Student: The target is Immunity protein 53 from Streptosporangiaceae: MLQDRRRDAIRMLDESDRPHLYWHGVDDDGHVWLFETVIDDGGEYWPVRHAELGSDGLARRYSWSHLEDEHGFLAEGPIYPDDFGLNSLTAEEFGTLWDALSQ
The starting binder is: MSLEELKKNKKPMGENEKGEPLILLIPVKVGNIKENVVFIRPITEEQIEEILKLLEEYVEEHKEEMKNDEEKAKEYLEKFKKMAEKKIEEMDKQ

Computed backbone of the complex, before any changes:
């Protein structure tokens, strides 16, 4: 119901022809965050994939096909790269990191 | 790619309590082929330096096989990653 609508909305963004931009950053605990985002008409960046890696070595990946699990969920709101101190990635860099984190 | 270029382009990410990066991504160019080598593990600064030196030597040794064939380049760099992981383990044991 609510998750079905959220999944469909994220999938629609992911499959649109709008630009995809990729980011990485680190939180206060030193954990790595990766984001794939799509820009909406208002200029906001909406996550369609994200991944996390903590010092425990556990990777967590989220997308429209895997919105949540026992460890977390796909980031729900727009992100603001400048405010969050995020750095850009190329699509190829993000893809390499995403695939490597599947273990 | 020279060691200097590898050092400039590397992307260490995150950190554990010891300040060691959790990810090391290294862009590699051989001719027109662009690939990435990535390590998902805590890595010391000494280990990063050693990996980059080994990578420079490895790419120079195999560049003719890698420069015109993306699939071959991926195969060679995967072999490099396995070799480098063994070196890191050796360095951890000291």
């Amino acid at each position: 119901m609510l998750q079905d609508r959220r999944r469909d909305a994220i999938r629609m963004l992911d499959e649109s022809d709008r630009p995809h931009l990729y980011w990485h950053g680190v939180d206060d605990d030193g954990h790595v965050w990766l984001f794939e985002t799509v820009i909406d008409d208002g200029g906001e960046y909406w996550p369609v994939r994200h991944a996390e890696l903590g010092s425990d070595g556990l990777a967590r990946r989220y997308s429209w096909s895997h919105l949540e699990d026992e460890h977390g969920f796909l980031a729900e709101g727009p992100i603001y790269p400048d405010d969050f101190g995020l750095n850009s990635l190329t699509a190829e860099e993000f893809g390499t990191l995403w695939d490597a984190l599947s273990q | 790619m020279s060691l200097e270029e590898l050092k400039k382009n590397k992307k260490p990410m995150g950190e554990n309590e010891k300040g060691e990066p959790l990810i090391l991504l290294i862009p590699v160019k051989v001719g027109n082929i662009k690939e990435n080598v990535v390590f998902i593990r805590p890595i010391t600064e000494e280990q990063i330096e050693e990996i980059l030196k080994l990578l420079e030597e490895y790419v120079e040794e195999h560049k003719e096989e890698m420069k015109n064939d993306e699939e071959k380049a991926k195969e060679y760099l995967e072999k490099f990653k396995k070799m480098a992981e063994k070196k890191i383990e050796e360095m951890d044991k000291q």

Tutor: All structures and binding changes here are computed predictions, not measurements.

Student: Binder E15 makes a backbone hydrogen bond with target G30, L22 rests on target V32 and S55, and I40 on target L53, A100 and L101. What does E15D/L22I/I40S do to affinity?

Tutor: It sharply lowers predicted affinity. D15 keeps the bond and I22 adds target L53, but S40 has no steady contact. A small polar serine probably leaves that hydrophobic patch uncovered.

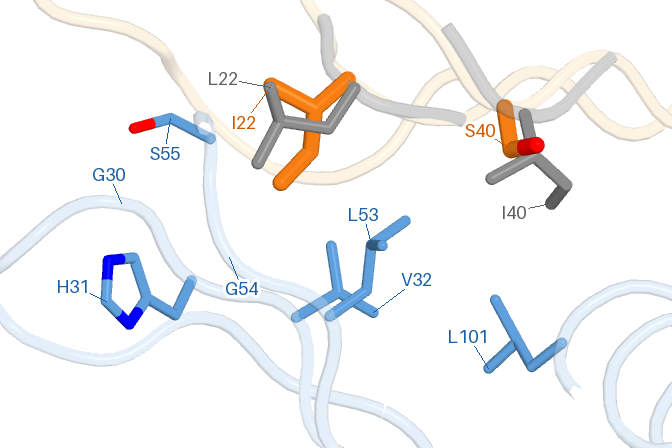
L22I/I40S near target V32, L53 and L101, with old side chains gray, new ones orange and target residues blue. Here and below, any dashes link polar atoms that lie close in one sampled model; only those that persist from model to model count as bonds in the text.

Student: Binder P27 grazes target E93, and N36 hydrogen-bonds to target T96. Does L22V/P27R/N36K give the target a stronger partner?

Tutor: No, a far weaker one is predicted, with no reliable placement on the target. Valine's shorter reach or the two long, charged side chains could be responsible.

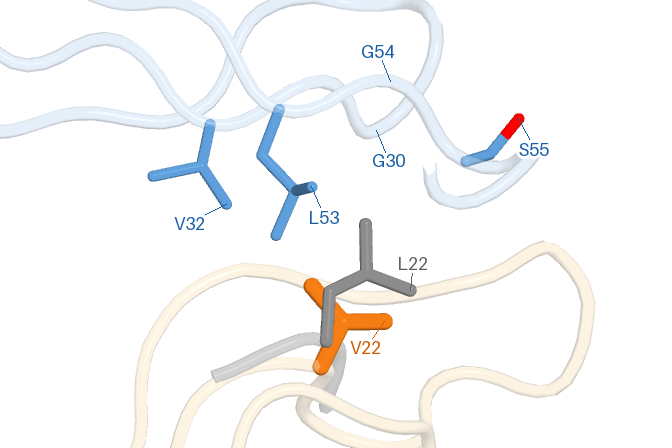
L22V near target V32 and S55.

Student: Binder M13 lies against target H24, V32 and L97. What would you anticipate from M13I/I40V?

Tutor: A decline in predicted binding. I13 loses target L97, V40 loses target L53, and binder K11 and L22 also shed contacts. Both branched replacements probably reach less far.

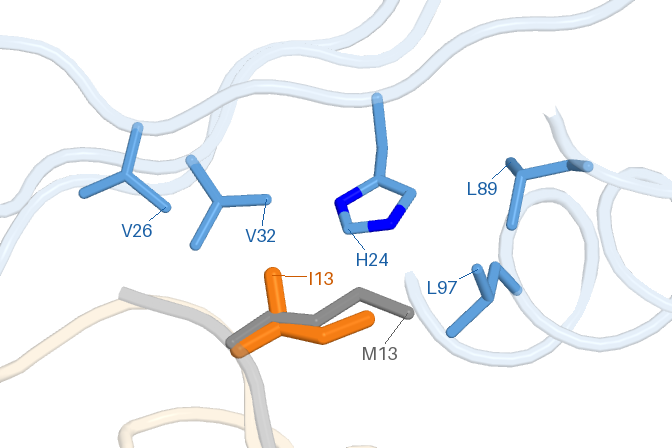
M13I near target H24, V32 and L97.

Student: Binder V38 sits on target T96. Does L22A/V38A/I40V improve binding, or is it a liability?

Tutor: It's a predicted liability. V40 keeps isoleucine's partners this time, but both alanines only brush the target. Contacts shift elsewhere too, apparently without replacing the lost hydrophobic bulk.

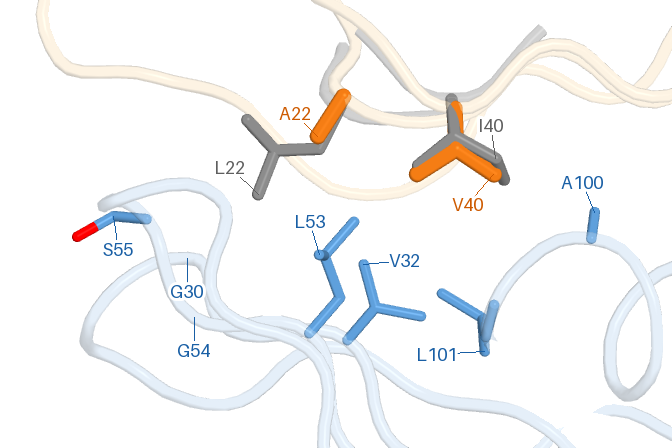
I40V/L22A near target V32, L53, A100 and L101.

Student: Binder K11 forms a salt bridge with target E93, and G14 skims target V26, G30 and V32. Tell me whether K11Q/G14W binds better or worse than the parent sequence.

Tutor: Much worse, in the prediction, with no dependable pose. Neutral glutamine cannot form the salt bridge, and tryptophan may not fit where glycine sat.

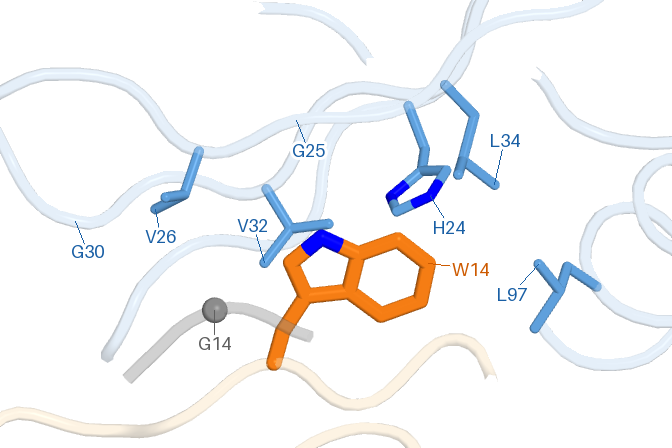
G14W near target V26, G30 and V32.

Student: Binder L25 contacts target E93 and L97. What does L22P/L25N/N36Q do to affinity?

Tutor: Predicted affinity plunges, and the arrangement becomes uncertain. Proline may disrupt the binder's second strand, while asparagine is a poor chemical match for the target's leucine.

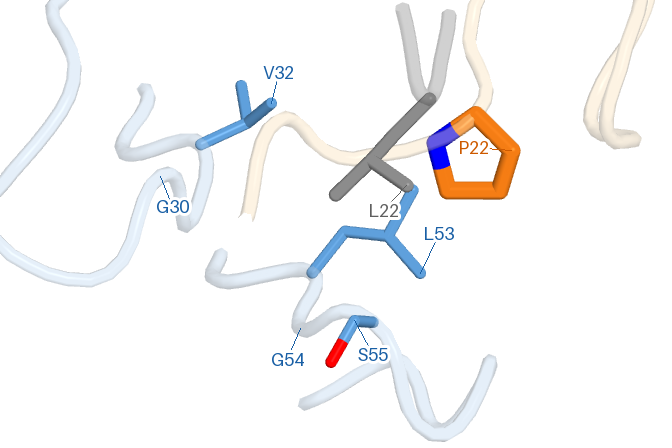
L22P overlaid on the parent's pose, near target V32 and S55.

Student: Binder L22 touches target V32 and S55, and N36 bonds to target T96. Does L22F/N36V make a stronger partner?

Tutor: Yes, a stronger one is predicted, so it becomes the parent sequence. F22 adds target G30, L53 and G54. V36 gives up the hydrogen bond but lies against E92, E93 and T96 on the target's helix. Binder K11 gains target L89, while I40 loses target L53. Broader packing may explain the gain, and valine also suits a strand, but neither substitution can take sole credit.

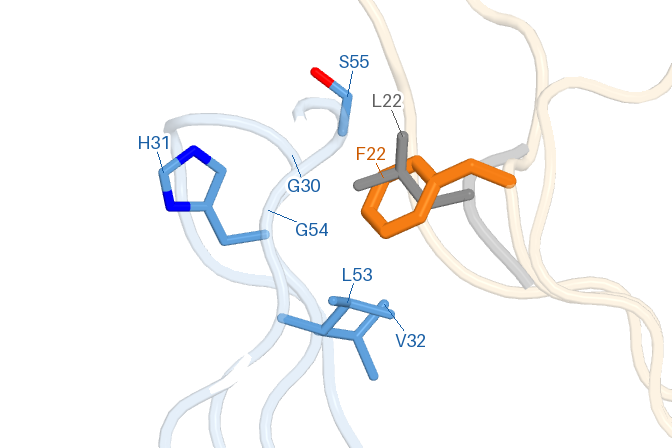
L22F near target G30, V32, L53, G54 and S55.

Student: Binder K11 now meets target L89 and E93, F22 has that wider patch, and L25 meets target E93 and L97. What would you expect from K11M/F22R/L25E?

Tutor: A steep predicted decline, without a credible pose. The salt bridge is removed and two hydrophobic positions become charged, with E25 possibly repelling target E93.

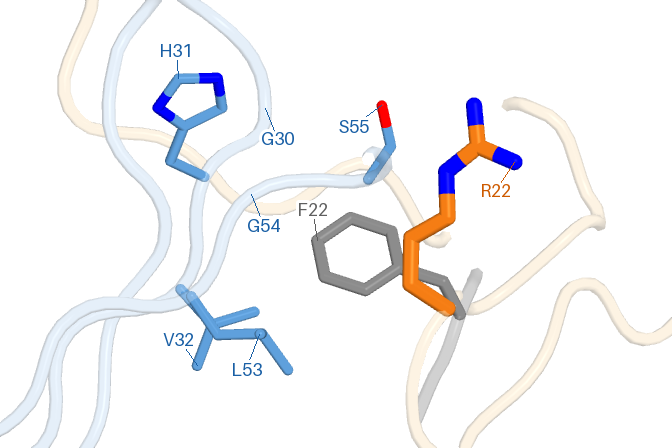
F22R overlaid on the parent's pose, near target V32 and L53.

Student: Binder E15 bonds to target G30, and V38 rests on target T96. Is E15L/V38W an improvement or a liability?

Tutor: A severe predicted liability, leaving the binder's position unresolved. Leucine could still make a backbone bond, so I suspect tryptophan crowding the target's helix.

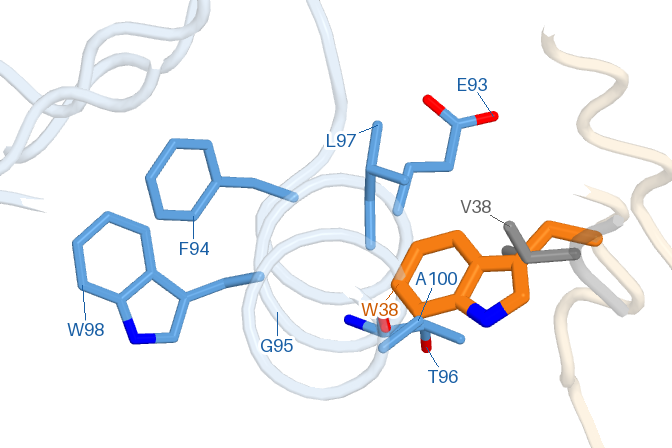
V38W overlaid on the parent's pose, near target T96, L97 and A100.

Student: Binder I23 nestles against target V32, L53 and L97, which partly overlaps F22's patch. Is F22Y/I23Q better or worse?

Tutor: Far worse, by prediction, with no trustworthy pose. Burying glutamine among three hydrophobic residues is probably costly, and tyrosine's hydroxyl may contribute.

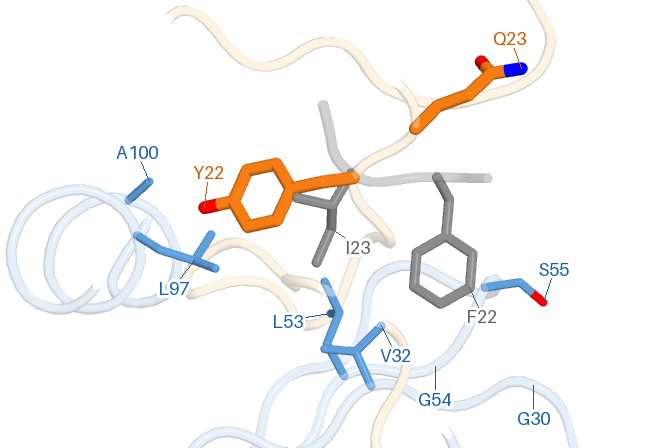
F22Y/I23Q overlaid on the parent's pose, near target V32, L53 and L97.

Student: Binder N16 just brushes target S55. What does K11I/N16D/F22Y do to affinity?

Tutor: It greatly lowers predicted affinity, and no clear pose emerges. Tyrosine appears again, but losing the charge pair with target E93, or adding aspartate to face an acidic target, could equally explain it.

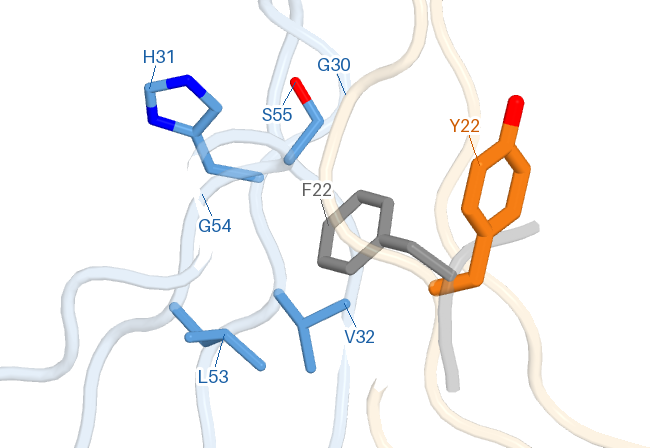
F22Y overlaid on the parent's pose, near target V32, L53 and S55.

Student: Binder K11 and P27 lie by target E93, and I23 by target V32, L53 and L97. Does K11H/I23Y/P27L give a stronger partner?

Tutor: No, a much weaker one is expected, and its placement is doubtful. Tyrosine may be too large for isoleucine's niche, and mostly neutral histidine poorly imitates lysine.

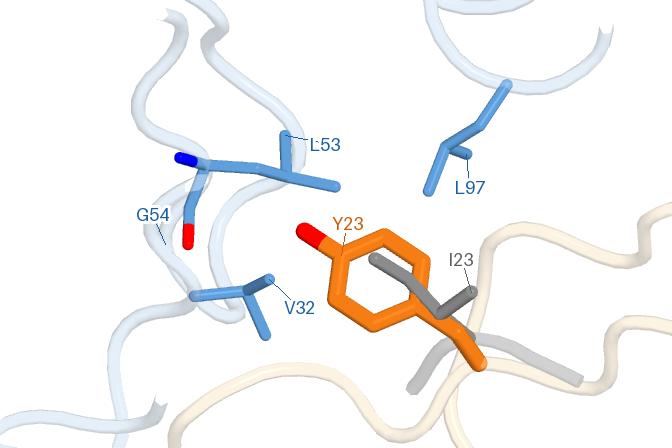
I23Y overlaid on the parent's pose, near target V32, L53 and L97.

Student: Binder N16 and F22 both reach target S55, and I40 touches target A100. What do you anticipate from N16Y/F22V/I40Y?

Tutor: A large predicted decline, with no convincing complex. Valine probably covers less than phenylalanine, while either tyrosine may crowd its surroundings.

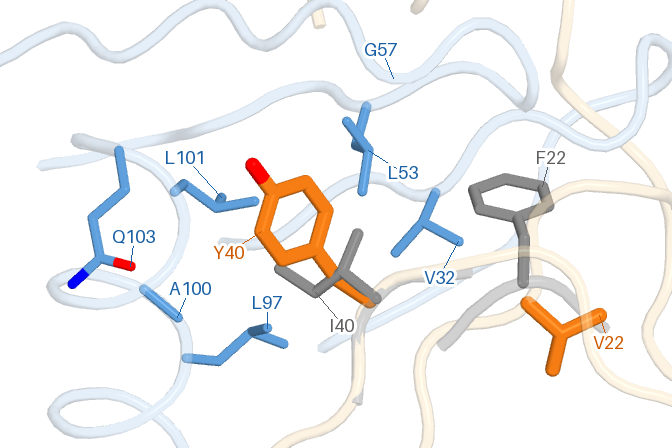
I40Y/F22V overlaid on the parent's pose, near target V32, L53 and A100.

Student: Binder K11 pairs with target E93, while G14 and N16 make only glancing contacts. Does K11L/G14S/N16Q help or hurt?

Tutor: It hurts predicted binding badly, and the pose is uncertain. Leucine lacks lysine's charge, though serine might also strain a loop shaped around glycine.

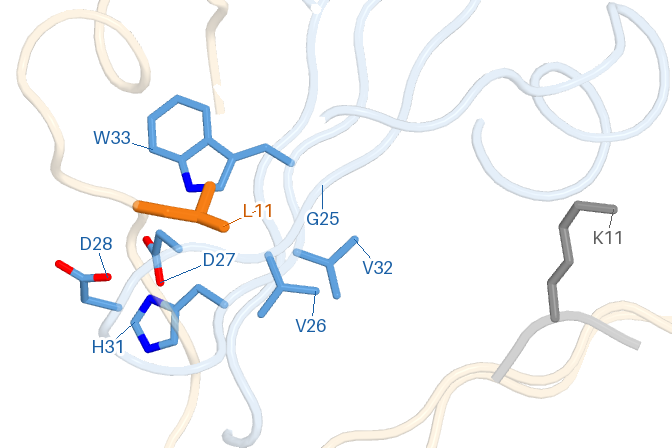
K11L overlaid on the parent's pose, near target V26, D27 and D28.

Student: Binder K34, unlike K11 and F22, has no steady target contact. Is K11V/F22P/K34P better or worse?

Tutor: Far worse, as modelled, with no reliable docking. Besides the loss of the salt bridge, prolines in two strands may disrupt the sheet that presents the binding residues.

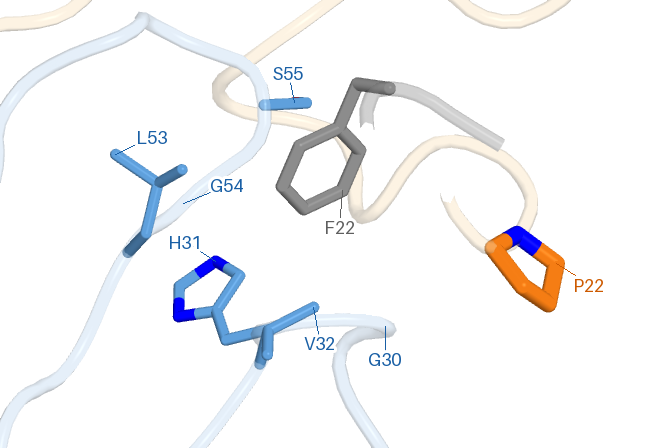
F22P overlaid on the parent's pose, near target V32 and L53.

Student: Binder E35 also lacks steady contact, while F22 spans target G30, V32, L53, G54 and S55. What does F22L/K34S/E35H do to affinity?

Tutor: It raises predicted affinity, and this variant becomes the parent sequence. L22 returns to just target V32 and S55, S34 and H35 lightly touch target E92, and binder K11 loses target L89. These contacts don't explain the gain. Removing binder E35's negative charge near target E92 might help, but evidently the aromatic ring isn't essential.

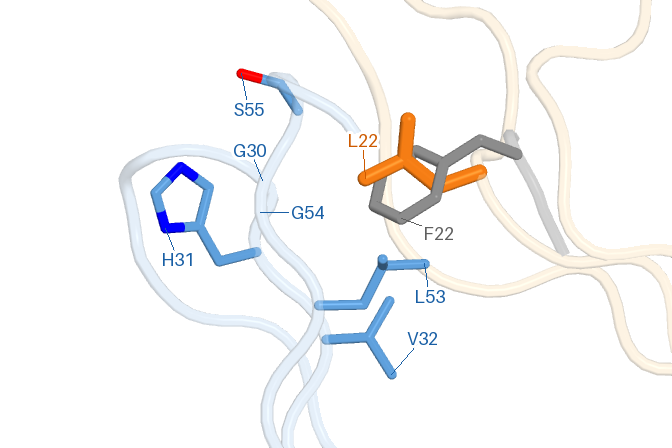
F22L near target V32, L53 and S55.

Student: Binder K11 retains its bridge to target E93, P27 grazes that glutamate, and L22 meets target V32 and S55. Does K11G/L22A/P27A make a stronger partner?

Tutor: No, a far weaker one is predicted, without a dependable pose. Stripping both a charge pair and hydrophobic cover probably leaves too little grip.

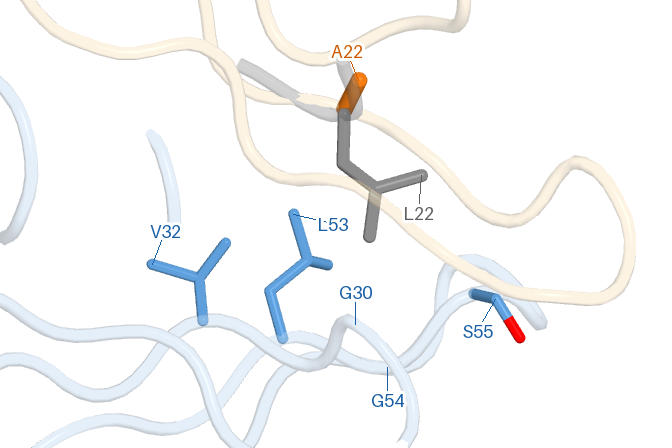
L22A overlaid on the parent's pose, near target V32 and S55.

Student: Which design comes out best?

Tutor: The one carrying K34S/E35H/N36V relative to the start, with leucine restored at 22. It has better predicted binding than the starting binder and a confidently modelled interface.

Its sequence is: MSLEELKKNKKPMGENEKGEPLILLIPVKVGNISHVVVFIRPITEEQIEEILKLLEEYVEEHKEEMKNDEEKAKEYLEKFKKMAEKKIEEMDKQ

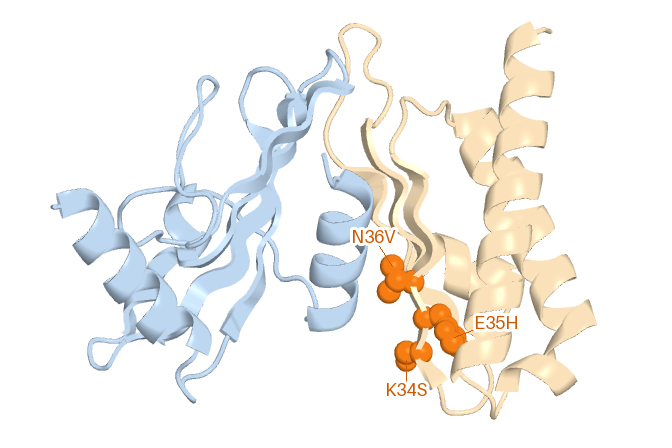
The final complex, with the target pale blue, the binder pale orange and side chains that differ from the start as orange spheres.

Student: What does this target want from a binder?

Tutor: The predictions favor strands presenting mostly medium-sized hydrophobic side chains. Binder M13, I23 and L25 together cover target H24, V32, L53 and L97, with leucine or phenylalanine at 22 beside target V32 and S55. Binder V36, V38 and I40 follow the target's helix from E92 to L101, and position 36 needs no side-chain hydrogen bond.

They also favor keeping binder K11 opposite target E93 and the backbone bond from binder position 15 to target G30. Every variant replacing K11 fares far worse, though always alongside other substitutions.

With the same caution, they disfavor shrinking the hydrophobic residues, making positions 23, 25 or 40 polar, putting bulky rings at 14, 23, 38 or 40, and adding prolines to the strands.